Target: bleomycin resistance protein from Rhodobacterales

Target sequence: MRLGRATPILRMFDEGKAREFYVDWLQFKVQFEHRFGANMPLYLGLVRDDLELHLSEHHGDTTPGTRVRLAVDGIHAFYDDIASRRYAFLRPGAPQKQEWGEWDLTLTDPFGNKLTFYENMQ

Starting nanobody, numbered sequentially along the chain: QVQLVESGGGSVQAGGSLRLSCAASGYTSSIKVMGWFRQAPGKEREGVAALLIALGSPYYADSVKGRFTVSLDNAKNTVYLQMNSLKPEDTALYYCAAKTSFTTSSEFAEEDYYWGQGTQVTVSA

All structures and changes in binding were predicted by computer, and none was measured in the lab.

## Trial 1: F102L

Computed for F102L in CDR3: essentially unaltered binding, so the starting design remained the parent. Leucine lay against target F32 and H34 just as phenylalanine had, suggesting that this contact did not need an aromatic ring.

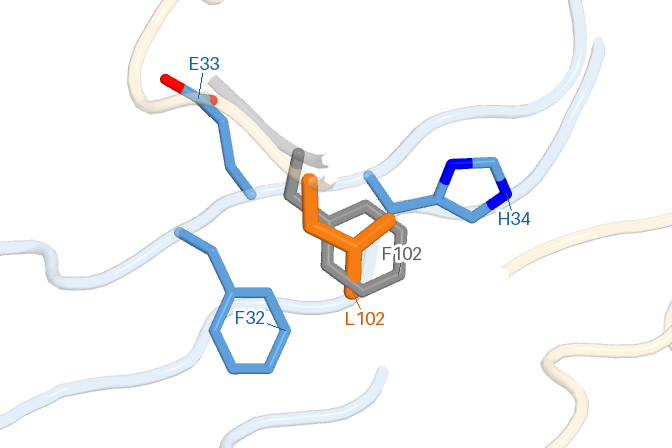
F102L beside target F32, E33 and H34, with the old side chain gray, the new one orange and target residues blue. Here and below, any dashes link polar atoms that lie close in one sampled model; the text counts only contacts that most of the models share.

## Trial 2: L52Y and Y59F

With L52Y and Y59F in CDR2, the binder was predicted to rank alongside the parent, which stayed. Position 52 traded contact with target Y43 for packing and a hydrogen bond to target H34, which binder K99 and Y113 also now reached. Lacking a hydroxyl, F59 lost the hydrogen bond to target D61 but still rested on target P41, H58 and D61. Gains and losses may have cancelled.

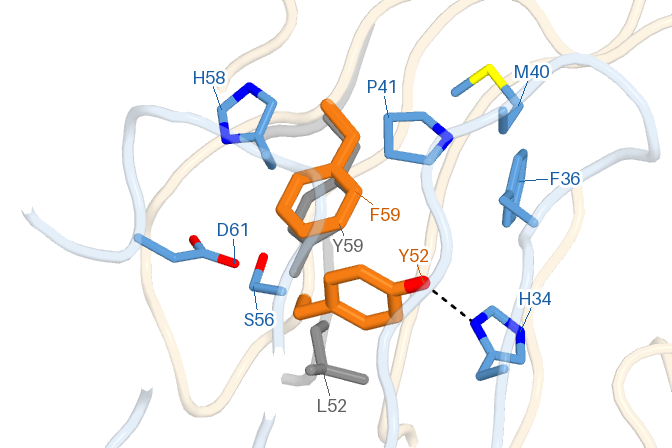
L52Y and Y59F with target H34, P41, H58 and D61.

## Trial 3: A50W and F108L

When A50W in CDR2 and F108L in CDR3 were introduced, predicted binding weakened, and both were dropped. Binder A50 had sat against target F36, which F108 only grazed. The variant could not be placed on the target with confidence, so its contacts were unknown. Tryptophan may have been too bulky for the alanine's space, but neither swap was tried alone.

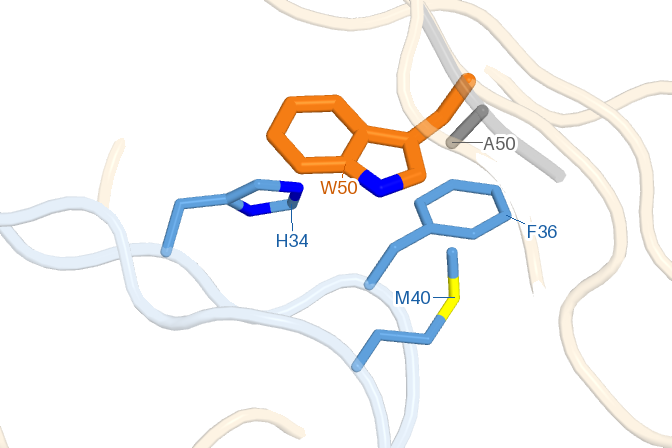
A50W near target H34, F36 and M40.

## Trial 4: T103K

With T103K included in CDR3, the binder was expected to outbind the parent, and it became the new parent. Both residues formed a backbone-to-backbone hydrogen bond with target E33, while binder Y59 stopped packing on target D61. These contacts did not explain the gain. Lysine's positive charge might have suited the acidic E33, but no salt bridge appeared.

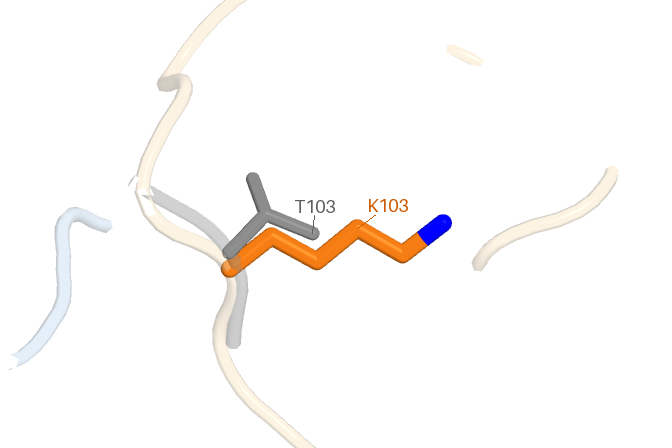
T103K, with no target residue close enough to be drawn.

## Trial 5: S106G

The predicted outcome for S106G in CDR3, compared with the parent, was a wash, so serine stayed. Glycine gave up serine's packing and side-chain hydrogen bond with target E33 but kept the backbone hydrogen bond. The side chain apparently added little.

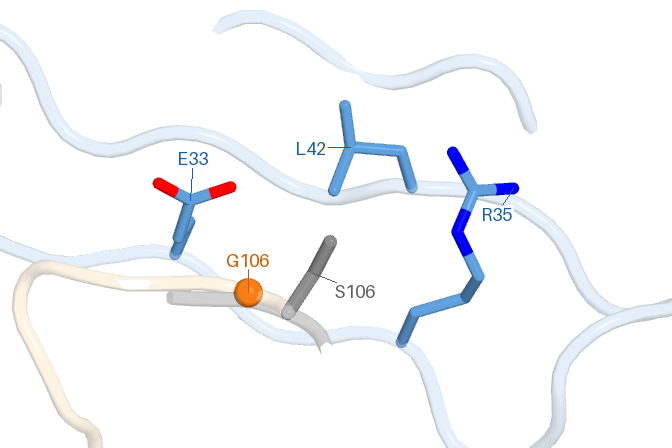
S106G near target E33, R35 and L42.

## Trial 6: P58Y and Y59H

Computed for P58Y and Y59H in CDR2: much tighter binding, and both were carried forward. Tyrosine at 58 kept proline's backbone hydrogen bond to target H58. Like the tyrosine it replaced, binder H59 packed on target P41 and H58, but it also reached target Y43 and hydrogen-bonded to target D61.

In the binder framework, Y60 gained a backbone hydrogen bond to target H58, and K65 came to rest on target H59. Binder L55 moved from target I9 to F32, and binder S106 lost its side-chain hydrogen bond to target E33. A smaller ring at 59, or the removal of proline's backbone constraint, may have let this stretch settle more closely. This trial could not separate the two.

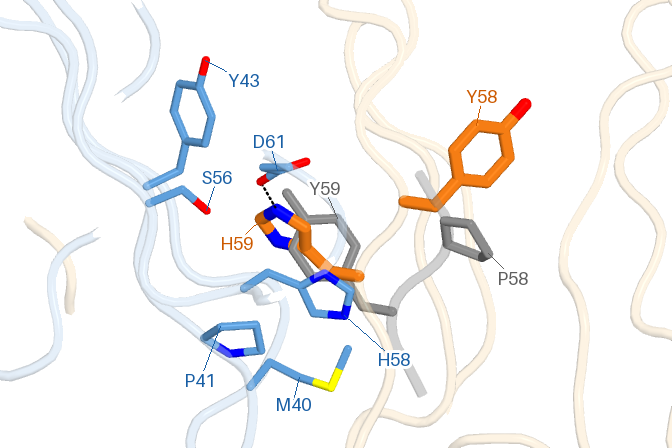
P58Y and Y59H with target P41, Y43, H58 and D61.

## Trial 7: Y113H

With Y113H in CDR3, the binder likely ranked level with the parent, and the swap was not kept. Tyrosine had packed on target F36 and hydrogen-bonded to its backbone, whereas the shorter histidine made no lasting contact. Those interactions therefore seemed dispensable.

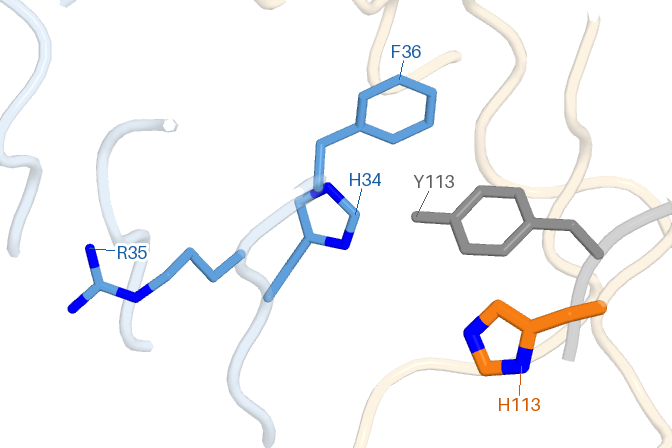
Y113H near target H34, R35 and F36.

## Trial 8: S57L

When S57L was introduced into CDR2, predicted binding improved, and this design became the parent. Serine had hydrogen-bonded to target D61. Leucine instead packed against target I9, Y43 and D61. Covering the nonpolar surfaces of I9 and Y43 was probably worth more than the lost bond, especially as binder H59 also offered D61 a polar partner.

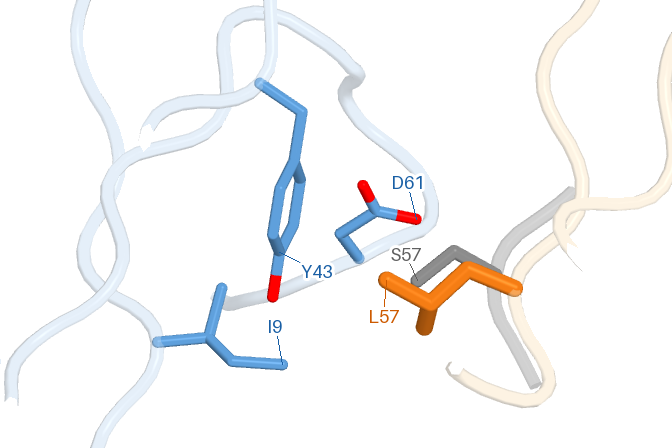
S57L with target I9, Y43 and D61.

## Trial 9: F108I

With F108I included in CDR3, the binder was expected to track the parent closely, so phenylalanine stayed. It had rested on target G37, and the branched isoleucine touched both G37 and R35. The extra contact brought no evident benefit.

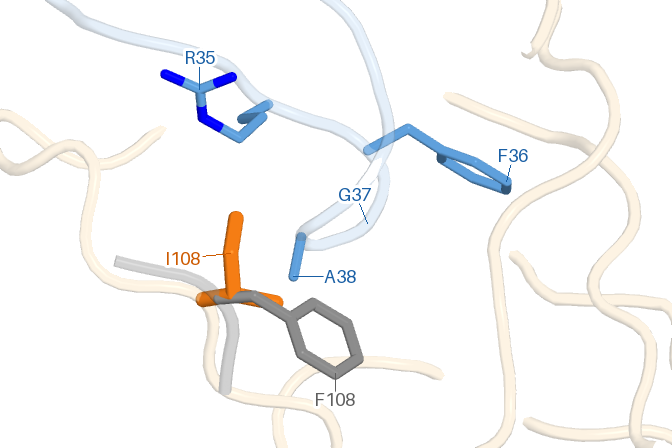
F108I beside target R35, F36, G37 and A38.

## Trial 10: F102L and F108D

The modelled outcome for F102L and F108D in CDR3 was neither a gain nor a loss, and the parent stood. Leucine again preserved the packing on target F32 and H34. The short, charged aspartate lost the contact with target G37 and found no steady replacement, suggesting that position 108 contributed little.

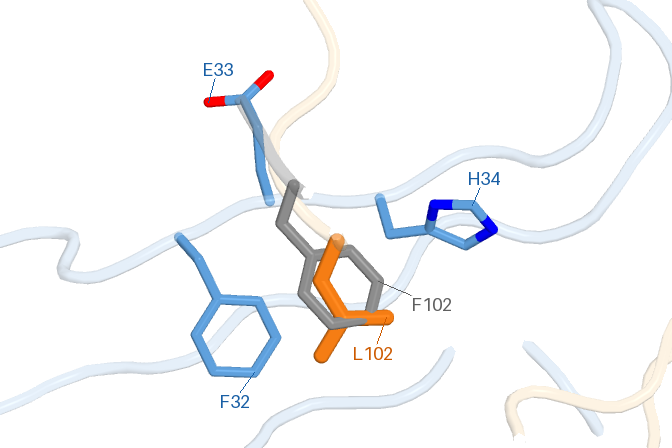
F102L with target F32, E33 and H34.

## Trial 11: H59Y

Computed for H59Y, a return to the starting residue in CDR2: much weaker binding, so histidine stayed. Tyrosine made the same contacts, packing on target P41, Y43 and H58 and hydrogen-bonding to target D61. However, binder Y60 lost its backbone hydrogen bond to target H58. The larger side chain may have held the neighboring backbone away. This swap showed that histidine mattered to the prediction in this parent, though it left the contribution of P58Y unresolved.

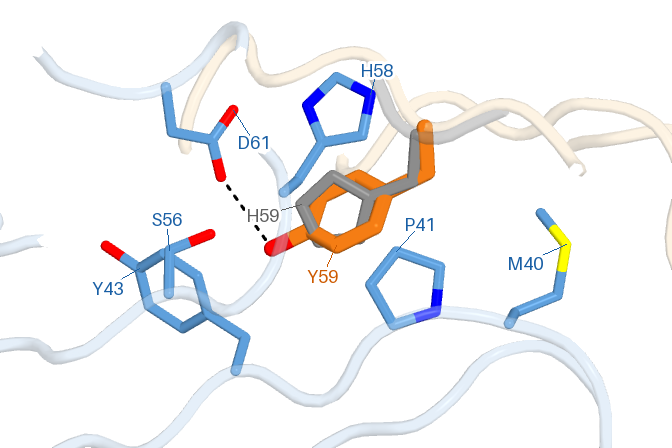
H59Y among target P41, Y43, H58 and D61.

## Trial 12: L57G and F102L

With L57G in CDR2 and F102L in CDR3, the binder was predicted to rank far below the parent, and both were discarded. Glycine lost the packing on target I9 and Y43 and only brushed D61, while L102 still lay on target F32 and H34. Since F102L alone had been neutral in trial 1, L57G was the likelier cause, through an uncovered nonpolar patch and perhaps a more flexible loop.

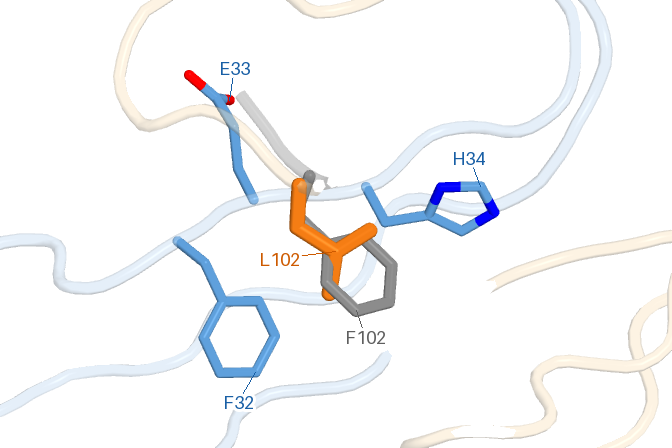
F102L, one of the two swaps, beside target F32, E33 and H34.

## Trial 13: L57Q

When L57Q was introduced into CDR2, modelled binding weakened, and leucine was retained. Glutamine still packed on target Y43 and D61 and added a hydrogen bond to Y43, but it no longer touched I9. As with serine, a polar bond seemed a poor substitute for leucine's nonpolar contact.

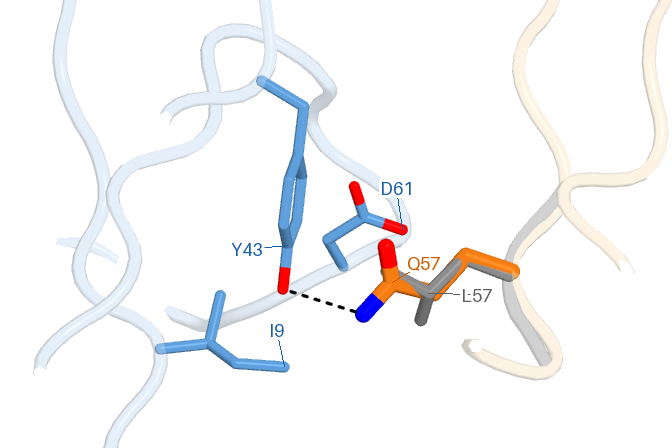
L57Q with target I9, Y43 and D61.

## Trial 14: H59Q and S105K

With H59Q in CDR2 and S105K in CDR3 included, the binder was expected to underperform the parent, so neither was kept. Glutamine preserved the hydrogen bond to target D61 and the packing on target P41 and H58, but lost target Y43. Binder Y58 also lost its backbone hydrogen bond to target H58. Serine and lysine at 105 both only skimmed target E33. The contacts pointed to H59Q, perhaps because a flexible amide fitted less snugly than a compact ring, but the swaps were not tested separately.

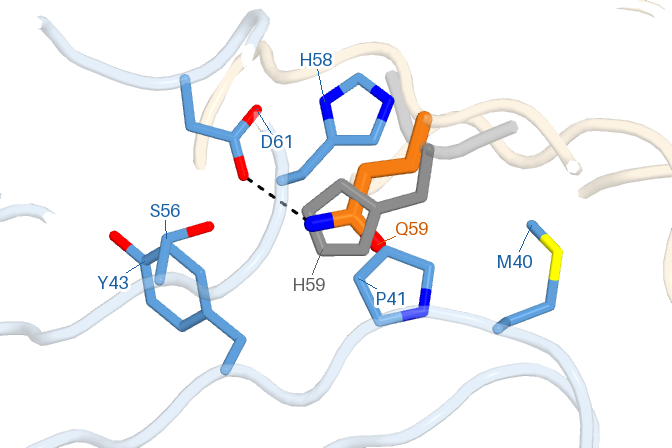
H59Q among target P41, Y43, H58 and D61.

## Trial 15: F108K

The predicted outcome for F108K in CDR3 was a wash, leaving the parent in place. Lysine lost phenylalanine's contact with target G37 and formed no stable one of its own. Like aspartate, it was tolerated, probably because this position lay at the edge of the interface.

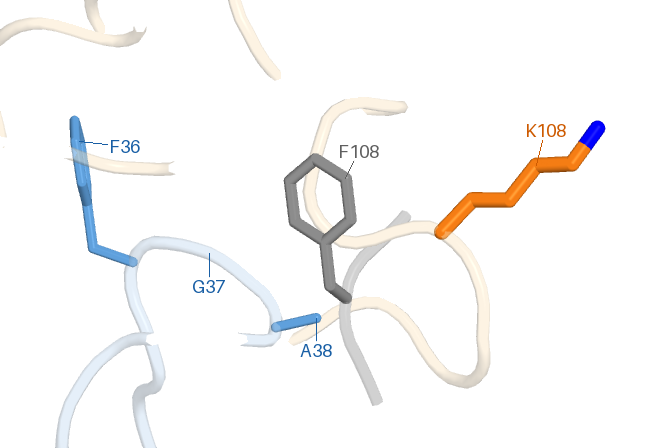
F108K near target F36, G37 and A38.

## Trial 16: S106Y

Computed for S106Y in CDR3: about the same binding, and the swap was not adopted. Tyrosine kept the backbone hydrogen bond and packing with target E33 and added packing on target R35. Glycine, serine and tyrosine thus fared alike, consistent with a position that worked through its backbone.

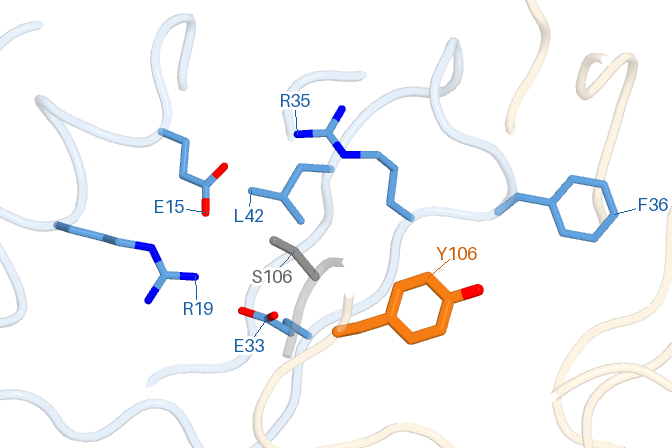
S106Y with target E15, R19, E33 and R35.

## Trial 17: F102Y

With F102Y in CDR3, the binder likely ranked alongside the parent, which was retained. The ring still packed on target F32 and H34, and the added hydroxyl found no hydrogen-bond partner on the target.

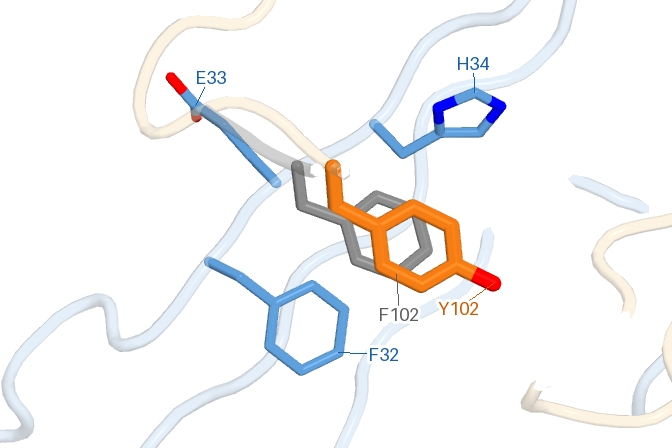
F102Y beside target F32, E33 and H34.

## Final design and what the target wants

The best design was the parent from trial 8, carrying S57L, P58Y, Y59H and T103K. It had a confidently modelled interface and was predicted to bind far better than the start.

Final sequence: QVQLVESGGGSVQAGGSLRLSCAASGYTSSIKVMGWFRQAPGKEREGVAALLIALGLYHYADSVKGRFTVSLDNAKNTVYLQMNSLKPEDTALYYCAAKTSFKTSSEFAEEDYYWGQGTQVTVSA

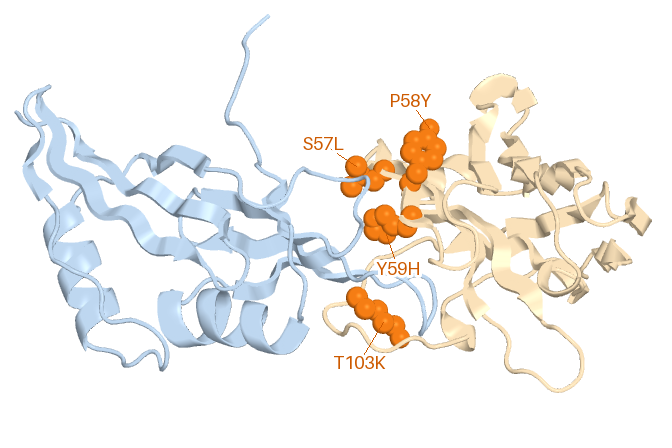
The whole final complex, with the target pale blue, the binder pale orange and side chains that differ from the start as orange spheres.

The predictions favored a close fit between CDR2 and the target surface formed by I9, P41, Y43, H58 and D61. Binder position 57 did best with nonpolar leucine covering target I9 and Y43. Position 59 did best with histidine, compact enough to pack while hydrogen-bonding to target D61, with the backbones of binder Y58 and Y60 bonded to target H58.

CDR3 held the target strand from F32 to H34 through packing at binder 102 and backbone hydrogen bonds from 103 and 106 to E33. Phenylalanine, leucine and tyrosine all served at 102, and lysine was favored over threonine at 103 for unclear reasons. Binder positions 106, 108 and 113 tolerated side-chain changes, and added contacts at 106 and 108 brought no predicted gain.

Binder V33, F37 and A50 packed around target F36, where a bulky residue at 50 remained suspect. The predictions argued more clearly against small or polar residues at 57, tyrosine and probably glutamine at 59, and swaps that cost the backbone hydrogen bonds to target H58.